An asparagine in a loop just past the end of a helix is the landmark of this site on the Na+-translocating membrane potential-generating system MpsC domain-containing protein from Bacillales. Around it lie charged side chains mixed with small nonpolar patches. The binder is an antibody Fv.

Target sequence: MDQSFKKKLSILYNEINKEMFNVGVQSQKIYTIENQALIYAKINRLPVFNMLGEERKELLLSLESAVASSFKNLLKERIEATFNMPVTAVFKDYDPGTGYICTVISFDKTLTK

Starting design: VH: EVQLQQSGAELVKPGASVKLSCTASGFTFEEISVHWVKQRPEKGLEWIGRIIPYNGDTKYDPKFQDKATITADTSSNTAYLQLSSLTSEDTAVYYCAGKLTVDNIYWGQGTTLTVSS VL: DIQMTQSPASLSASVGETVTITCRASGNILMLLAWYQQKQGKSPQLLVYNAKSLVDGVPSRFSGSGSGTQYSLKINSLQPEDFGSYYCQHMSVRGTTFGGGTKLEIK

The predicted pose of the binder on its target:
């Protein structure tokens, strides 16, 4: 069950990235700890975000925040539809210098056997 | 093999209440959601609500919030739909559906409810 | 919450024809949309999930498409067994809504 959960979650996560960014993740690892699933992934940042200059920094930050919010909402909806488990929280952050992203999903129950 | 067996047809008078049942076999009851769907004669499908048996979480369509109560008993693998203050508008076939995943949805055979004086 | 508008309400077509049924959502449903077939006197059967994925065993003449608020079910080369009613459904754990249905009658 735990391995099937991780496999389905990994596929779903990659599909959302393809939908939003037209390309999947480069790599990902999924860990489960009690009621949480952690997805550690390497992503391809959209080139347009790298091309915006300093004069557009406030706009870029607002856009990135909106994209992150939309991603978390889509992820929550897809997880709940796929697993019949309410998602109580989604946390997401990324390190733009390395392209790594961490996503933590909290559920209403323990994910282990 | 996966099956959802629903209780038999009911004939009831206006103003009464009724409790319909849906018993699951062939899957882990704690891993599904159980949905109830109404279909009046010559009408389409109407979603009533659903329950997640492992935690008892329910959601209802607003139209049915004050009409329907969905419960589940994990020891008997059975979900229930209680309908109160019955009127002729409640005459319909009621289906239960068990959703294991987005592509694995199993339907009961339906229960005919007739509300008549 | 989300309203599903399905069209047409009824449709007559001949064997071998291609038909398209549409479903419009009142807001973005994130491709969380299913299509069902219901034969008279029978329970509904799932044909398509996540807008465009066919359930195993469903003939390839069925196809789902769309995104956002606009979705379609296409049936190529109609067969006699395809008559019946078709429903779209927005499927979310938090709630779900069916379209009004399409009655497909084969001449």
């Amino acid at each position: 069950m735990d391995q099937s959960f991780k496999k389905k979650l990994s596929i779903l996560y990659n599909e959302i990235n393809k939908e939003m960014f037209n390309v999947g993740v480069q790599s990902q690892k999924i860990y489960t700890i009690e009621n949480q699933a952690l997805i550690y992934a390497k992503i391809n940042r959209l080139p347009v975000f790298n091309m915006l200059g300093e004069e557009r920094k406030e706009l870029l930050l607002s856009l990135e925040s909106a994209v992150a919010s939309s991603f978390k909402n889509l992820l929550k909806e897809r997880i709940e539809a796929t697993f019949n488990m309410p998602v109580t929280a989604v946390f997401k952050d990324y390190d733009p210098g390395t392209g790594y992203i961490c996503t933590v999903i909290s559920f209403d129950k323990t994910l282990t056997k | 093999e996966v099956q959802l067996q629903q209780s038999g047809a009911e004939l009831v008078k206006p103003g009464a209440s009724v409790k319909l049942s849906c018993t699951a076999s062939g899957f882990t009851f704690e891993e599904i959601s159980v949905h109830w769907v109404k279909q009046r004669p010559e009408k389409g499908l109407e979603w009533i609500g659903r329950i997640i048996p492992y935690n008892g979480d329910t959601k209802y369509d607003p139209k049915f919030q004050d009409k329907a109560t969905i419960t589940a008993d994990t020891s008997s693998n059975t979900a229930y739909l209680q309908l109160s203050s019955l009127t002729s508008e409640d005459t319909a076939v009621y289906y239960c559906a068990g959703k294991l995943t987005v592509d694995n949805i199993y339907w009961g055979q339906g229960t005919t409810l007739t509300v008549s004086s | 919450d989300i309203q599903m508008t399905q069209s047409p309400a009824s449709l007559s077509a001949s064997v071998g024809e291609t038909v398209t049924i549409t479903c419009r959502a009142s807001g973005n449903i994130l491709m969380l949309l299913a299509w069902y077939q219901q034969k008279q006197g029978k329970s509904p059967q799932l044909l398509v999930y996540n807008a465009k994925s066919l359930v195993d065993g469903v003939p390839s003449r069925f196809s789902g498409s769309g995104s956002g608020t606009q979705y379609s079910l296409k049936i190529n080369s109609l067969q006699p067994e395809d008559f019946g009613s078709y429903y779209c459904q927005h499927m979310s754990v938090r709630g779900t809504t069916f379209g009004g249905g399409t009655k497909l009658e084969i001449k």

All structures and changes in binding described here are a computational model's predictions, not experimental observations. Binder residues carry H: or L: for the heavy or light chain, target residues have no prefix, and numbering is sequential along each chain.

At the start, that asparagine, Asn84, forms hydrogen bonds with H:Ser33, H:Lys99 and the backbones of H:Glu31 and H:Leu100. In CDR-H2, H:Ile52 rests on Pro86, while H:Tyr54 and H:Asn55 bond to Asp108. Along the helix, L:Leu32 lies against Glu77 and Arg78, L:Ser92 bonds to Glu77, and L:Val93 touches Glu80. Each variant is built on and compared with the template, the best design so far.

## Variant 1

What does H:Ile52Leu/H:Leu100Ile/L:Leu32Arg do to the starting design? It makes it less likely to bind, by the model. The heavy-chain mutations shift side-chain branching beside Pro86 and Asn84, and the arginine brings a positive charge to where leucine meets Glu77 and Arg78. No reliable structure emerges to show which matters.

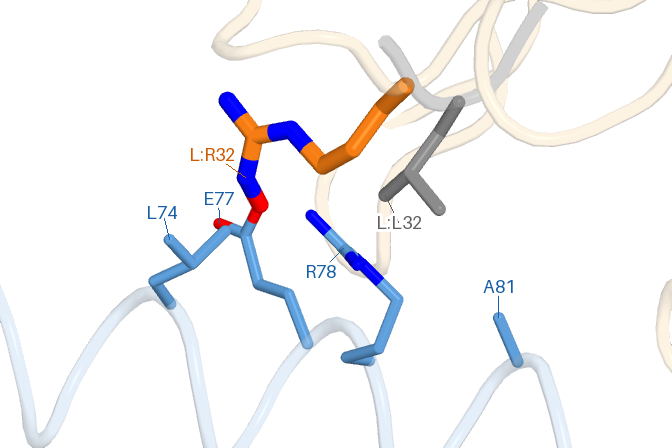
L:Leu32Arg is shown with Leu74, Glu77, Arg78 and Ala81, with the old side chain gray, the new one orange and target residues blue. Each close-up shows one of several predicted models, with close polar atoms joined by dashes; the text goes by what most predictions agree on, which may be fewer bonds.

## Variant 2

How does H:Ser33Leu/L:Leu32Pro/L:Arg94Ile fare? The model finds it less likely to bind and cannot place it with confidence. Leucine lacks the hydroxyl that H:Ser33 offers Asn84, and proline may distort CDR-L1 against the helix. The replaced L:Arg94 has no stable target contact in this template.

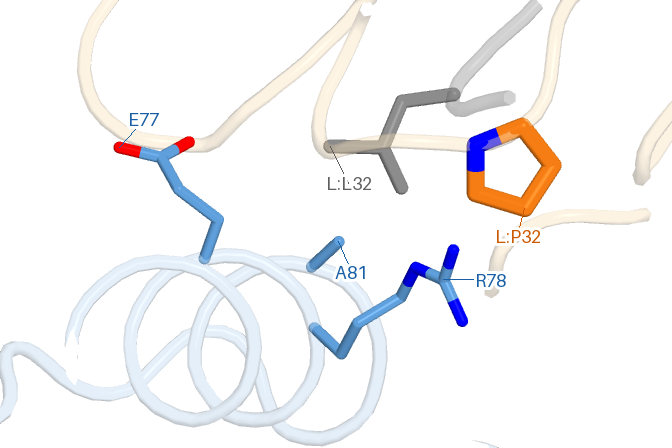
L:Leu32Pro is shown beside Glu77, Arg78 and Ala81.

## Variant 3

What follows from H:Tyr54Glu/H:Asn55Tyr/H:Val102Ile? Binding becomes less likely, by the model. Both hydrogen-bond partners of Asp108 are replaced, one by an acid that could repel it, and the side chain on Ala81 grows. The new arrangement is uncertain, so repulsion is only a plausible cause.

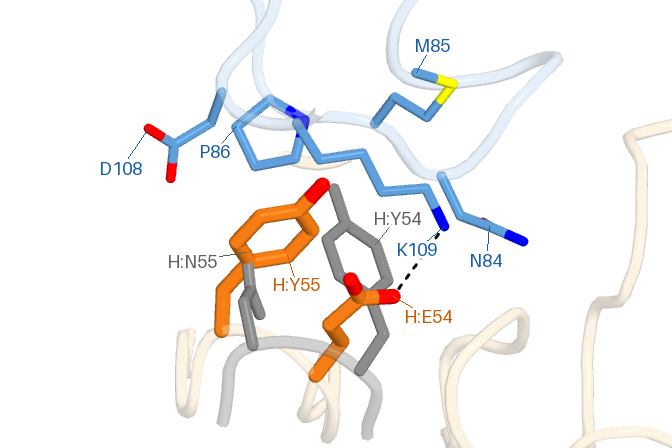
H:Tyr54Glu/H:Asn55Tyr is shown near Pro86, Asp108 and Lys109.

## Variant 4

What happens with H:Lys99Ile/L:Leu30Asn/L:Val93Phe? This variant is more likely to bind, by the model, and becomes the template. Where L:Leu30 only grazes the helix, asparagine sits against Leu74 and bonds to both Glu77 and Arg78. An amide can donate and accept hydrogen bonds, which suits a neighboring acid and base. L:Phe93 extends valine's contact with Glu80 across Asn84, Met85 and Pro86.

H:Ile99 gives up lysine's side-chain bonds to Ala81 and Asn84 but keeps the backbone bond to Asn84. Elsewhere, H:Val102 gains a backbone bond with Thr82 and H:Asp103 a salt bridge with Lys8, while H:Glu31 loses its bond to Asn84, H:Ile52 its packing on Pro86 and H:Tyr54 its packing on Met85. No single mutation can take the credit.

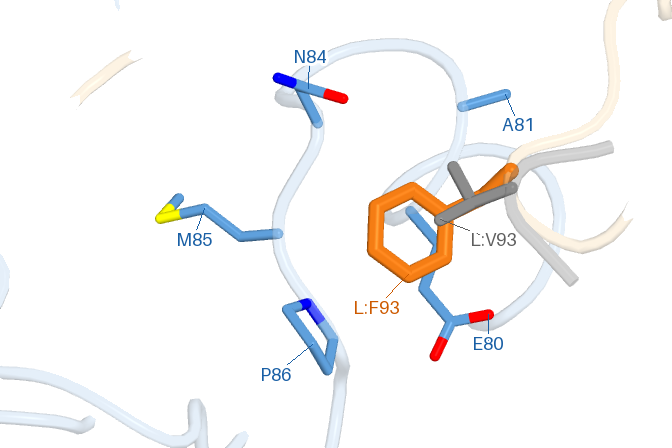
L:Val93Phe is shown with Glu80, Asn84, Met85 and Pro86.

## Variant 5

How does the new template respond to H:Ser33Asn/L:Asn30Val/L:Phe93His? It becomes far less likely to bind, by the model. Valine cannot make the amide's bonds to Glu77 and Arg78, histidine is a more polar ring for the Met85 and Pro86 patch, and the serine bonded to Asn84 gives way to a larger residue. Without a dependable structure, all remain suspects.

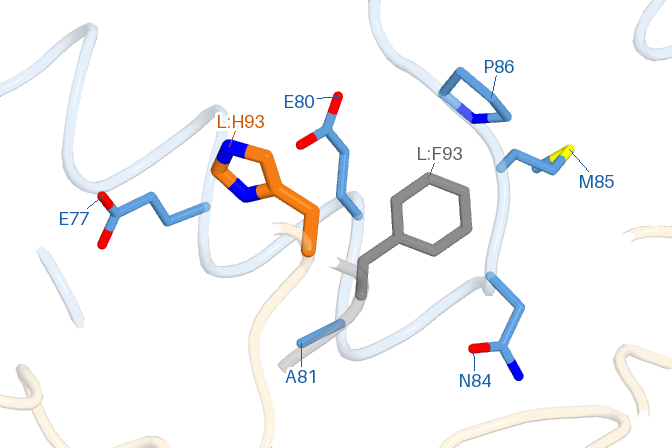
L:Phe93His is shown near Glu80, Asn84, Met85 and Pro86.

## Variant 6

Does H:Ile32Val/H:Tyr54Phe/L:Asn30His help or hurt? The model rates it less likely to bind. Lacking the hydroxyl, H:Phe54 has no lasting hold on Asp108 or Lys109. L:His30 keeps the Leu74 contact and the backbone bond to Arg78 but loses both side-chain bonds. H:Val32, like isoleucine, hardly reaches Asn84. The lost polar contacts probably outweigh a new contact between H:Thr101 and Phe83.

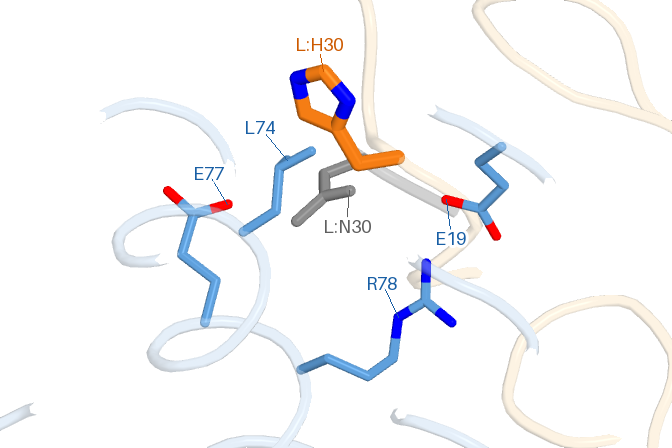
L:Asn30His is shown with Glu19, Leu74, Glu77 and Arg78.

## Variant 7

What is the effect of L:Asn30Gly/L:Asn50Asp/L:Phe93Tyr? By the model, binding is less likely. Glycine retains only the backbone bond to Arg78, and L:Asp50 drops the bond that asparagine makes to Thr82. Tyrosine covers the same residues as phenylalanine, which points toward the missing amides as the cause.

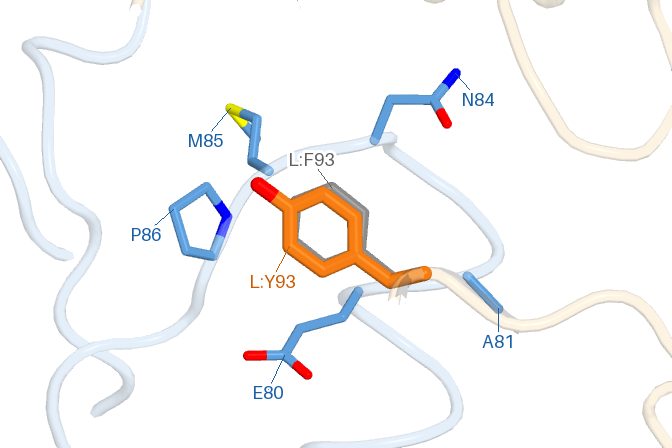
L:Phe93Tyr is shown beside Glu80, Asn84, Met85 and Pro86.

## Variant 8

Where does H:Asn55Thr/L:Met31Thr/L:Leu32Gln lead? It gives a design far less likely to bind, by the model, with no trustworthy placement. H:Asn55 is by now peripheral, but L:Met31 lies on Arg78 and L:Leu32 on Glu77, Arg78 and Ala81. Charged side chains have nonpolar stems, which the polar replacements may cover poorly.

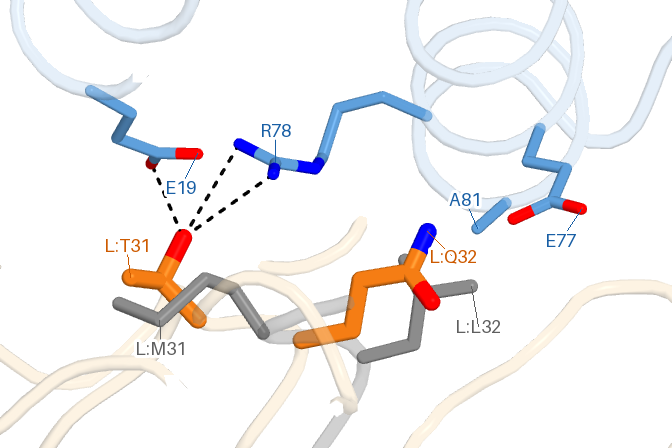
L:Met31Thr/L:Leu32Gln is shown with Glu19, Glu77, Arg78 and Ala81.

## Variant 9

How does H:Tyr54Arg/H:Asn55Ile/L:Phe93Gln compare? It is about as likely to bind, by the model, and the template stays. Arginine replaces tyrosine's hydrogen bond to Asp108 with a salt bridge but sits near the positive Lys109, while H:Ile55 remains marginal. L:Gln93 touches only Glu80, L:Leu32 leaves Ala81, and L:Arg94 loses the salt bridge it has with Glu80 in the template. Gains and losses may cancel.

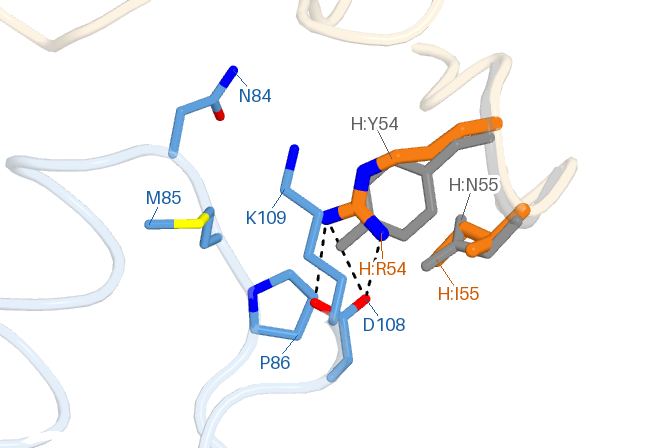
H:Tyr54Arg/H:Asn55Ile is shown near Pro86, Asp108 and Lys109.

## Variant 10

What comes of H:Glu31Gln/H:Asp103Asn/L:Leu32Phe? The model judges it far less likely to bind and settles on no clear complex. H:Glu31 has little contact to lose, but neutralizing H:Asp103 rules out its salt bridge with Lys8. Phenylalanine may also be too bulky for leucine's place on the helix.

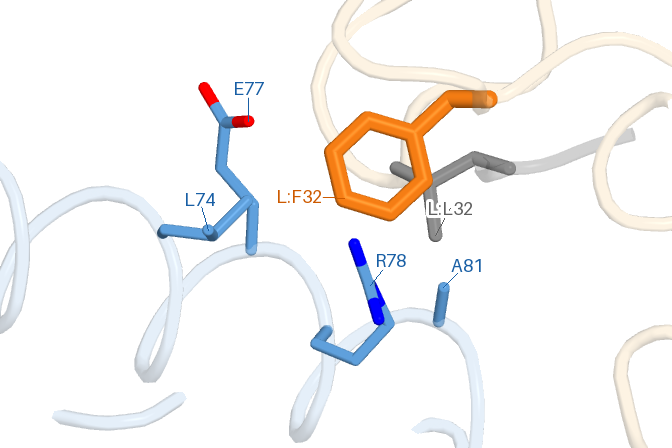
L:Leu32Phe is shown with Leu74, Glu77, Arg78 and Ala81.

## Variant 11

What about H:Asp103Trp/L:Met31Tyr/L:Leu32Lys? Binding is far less likely, by the model, despite new contacts. Tryptophan lies against Lys8, Thr82 and Phe83, tyrosine reaches Glu19 as well as Arg78, and lysine pairs with Glu77. However, the Lys8 salt bridge is gone, and L:Asn30 loses its side-chain bonds to Glu77 and Arg78. Added contact seems a poor trade for these established polar pairs.

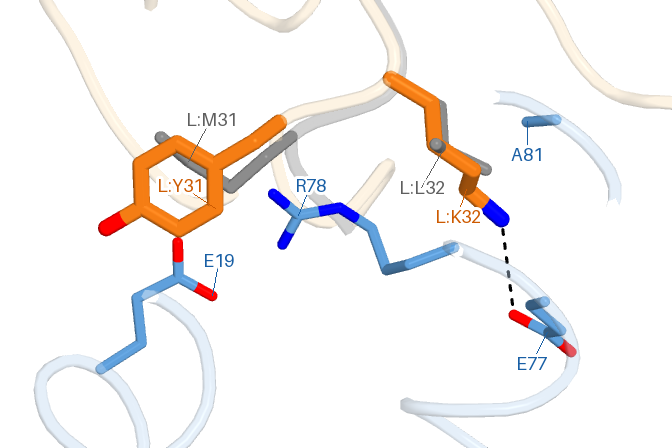
L:Met31Tyr/L:Leu32Lys is shown beside Glu19, Glu77, Arg78 and Ala81.

## Variant 12

How does H:Ile32Leu/H:Val102Ala/L:Ser53His turn out? It is more likely to bind, by the model, and all three mutations are carried forward. Histidine reaches Glu15 with a hydrogen bond, where the shorter serine has no stable partner. H:Ala102 preserves valine's packing and backbone bond with Thr82, and H:Leu32 still only brushes Asn84. The Glu15 bond is a plausible reason, though it is not tested alone.

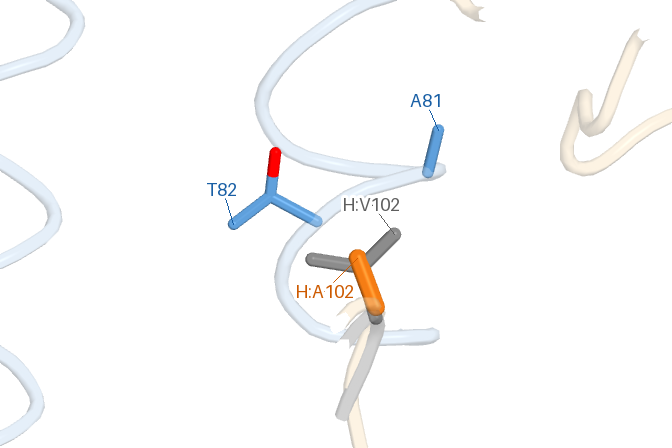
H:Val102Ala is shown with Ala81 and Thr82.

## Variant 13

What does H:Glu31Asp/L:Met91Ala/L:Ser92Gly change? The model makes this variant more likely to bind, so it becomes the template. These positions have little target contact before or after, so their own contacts do not explain the result. Nearby, L:Asn30 adds a bond to the Leu74 backbone and packing on Glu77, and L:Phe93 gains Ala81. Smaller side chains may let these neighbors settle closer.

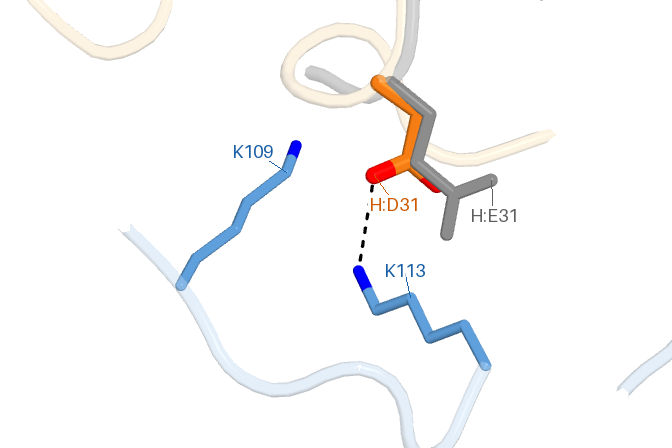
H:Glu31Asp is shown with Lys109 and Lys113.

## Variant 14

Which way does H:Ser33Leu/L:Asn30Trp/L:His53Ile move the design? It leaves it far less likely to bind, by the model. Leucine touches Asn84 without serine's hydrogen bond, tryptophan keeps only the Leu74 contact and the backbone bond to Arg78, and isoleucine abandons Glu15. L:Asn50 also loses its bond to Thr82. Nonpolar bulk apparently cannot replace these hydrogen bonds.

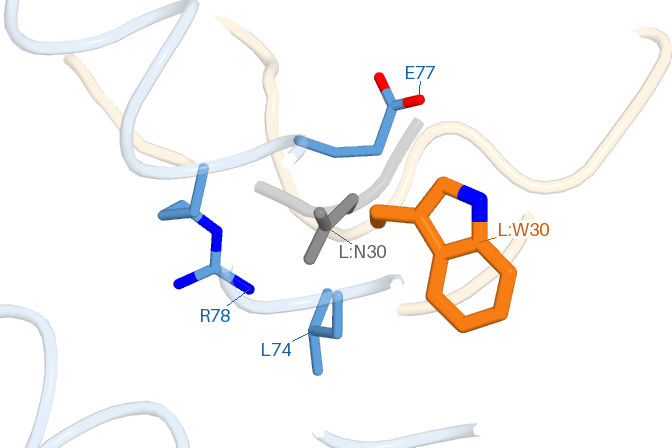
L:Asn30Trp is shown beside Leu74, Glu77 and Arg78.

## Variant 15

What results from L:Asn30Asp/L:Leu32Ala/L:Phe93Gly? By the model, this variant is far less likely to bind. Aspartate forms a salt bridge with Arg78, but it cannot donate the amide's hydrogen bonds and sits near the like charges of Glu19 and Glu77. Alanine and glycine strip away nearly all the packing of leucine and phenylalanine, and L:Arg94 loses its bridge to Glu80. Both repulsion and lost packing probably contribute.

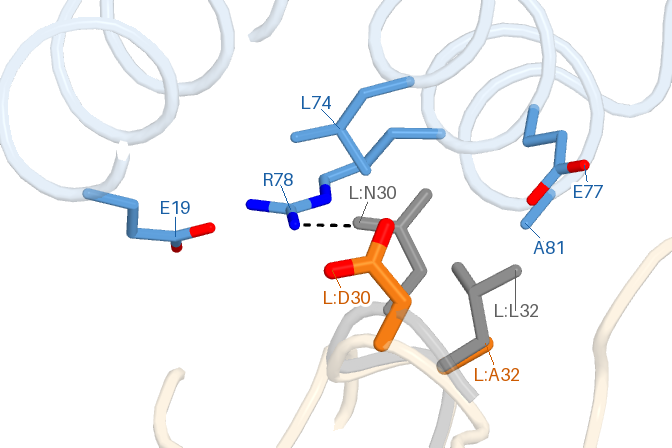
L:Asn30Asp/L:Leu32Ala is shown with Glu19, Leu74, Glu77, Arg78 and Ala81.

## Variant 16

How does the template take L:Asn30Arg/L:Ala91Val/L:Arg94Gly? The model considers the result far less likely to bind. L:Arg30 pairs with Glu77 but gives up asparagine's side-chain bonds to Arg78 and the Leu74 backbone. Glycine removes the Glu80 salt bridge, and although L:Val91 still only skims Ala81, L:Phe93 loses contact there. A charge of either sign at L:30 seems to serve only half of the Glu77 and Arg78 pair.

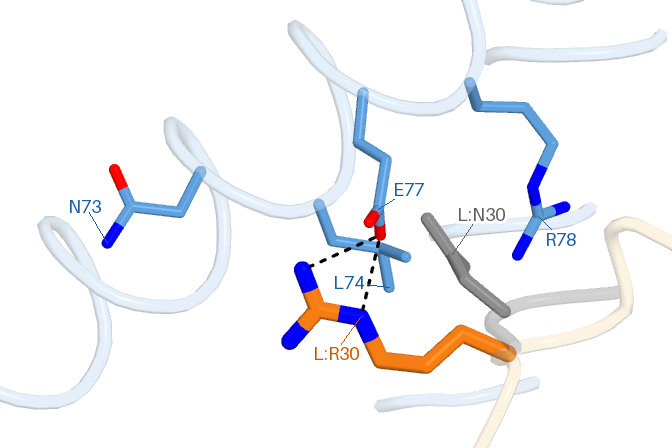
L:Asn30Arg is shown near Asn73, Leu74, Glu77 and Arg78.

## Variant 17

What does H:Tyr54Glu/L:Asn50Tyr/L:Phe93Leu bring? It makes binding far less likely, by the model. Glutamate trades the Asp108 hydrogen bond for a salt bridge with Lys109, and L:Tyr50 leans on Arg78 instead of bonding to Thr82. Leucine keeps Glu80, Asn84 and Pro86 but misses Ala81 and Met85. The new contacts appear not to repay the losses.

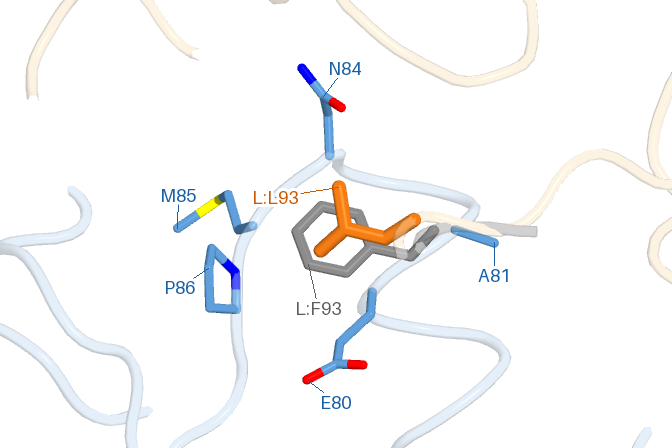
L:Phe93Leu is shown with Glu80, Ala81, Asn84, Met85 and Pro86.

## The design and its target

The best design is variant 13, which also carries the mutations of variants 4 and 12. By the model, it is far more likely to bind than the starting design, and its interface is predicted with confidence.

Final design: VH: EVQLQQSGAELVKPGASVKLSCTASGFTFEDLSVHWVKQRPEKGLEWIGRIIPYNGDTKYDPKFQDKATITADTSSNTAYLQLSSLTSEDTAVYYCAGILTADNIYWGQGTTLTVSS VL: DIQMTQSPASLSASVGETVTITCRASGNINMLLAWYQQKQGKSPQLLVYNAKHLVDGVPSRFSGSGSGTQYSLKINSLQPEDFGSYYCQHAGFRGTTFGGGTKLEIK

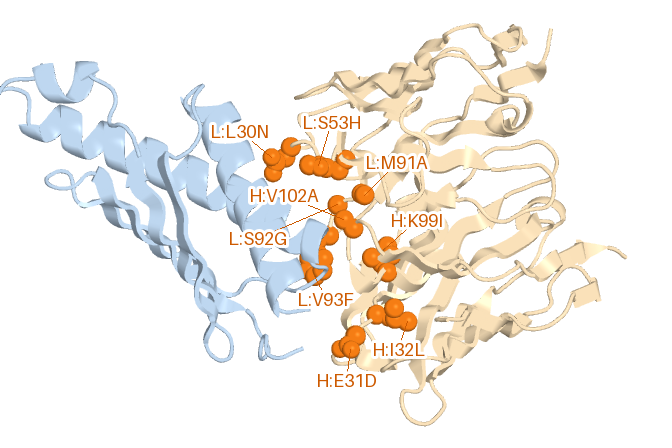
The whole final complex is shown with the target pale blue, the binder pale orange and side chains that differ from the start as orange spheres.

Because the mutations come in groups, preferences at single positions are inferences. Along the helix, the predictions favor a neutral amide at L:30 to bond with Leu74, Glu77 and Arg78, backed by the nonpolar L:Met31 and L:Leu32. Every variant that replaces L:Asn30 or L:Leu32 is predicted to do worse. Phenylalanine at L:93 spans Glu80, Ala81 and the loop from Asn84 to Pro86, although glutamine is tolerated in one combination. Small residues suit L:91 and L:92.

Around Asn84 and Thr82, the predictions favor a small hydroxyl at H:33, an amide at L:50, and backbone bonds from H:Ile99 and H:Ala102. At the edges they favor complementary partners: H:Asp103 for Lys8, L:Lys52 and L:His53 for Glu15, L:Arg94 for Glu80, and a hydrogen-bond donor such as H:Tyr54 for Asp108. They argue against charge or bulk at L:30 and L:32, an acid at H:54, and large nonpolar side chains that displace the bonds made by H:Ser33, H:Asp103 or L:Asn50.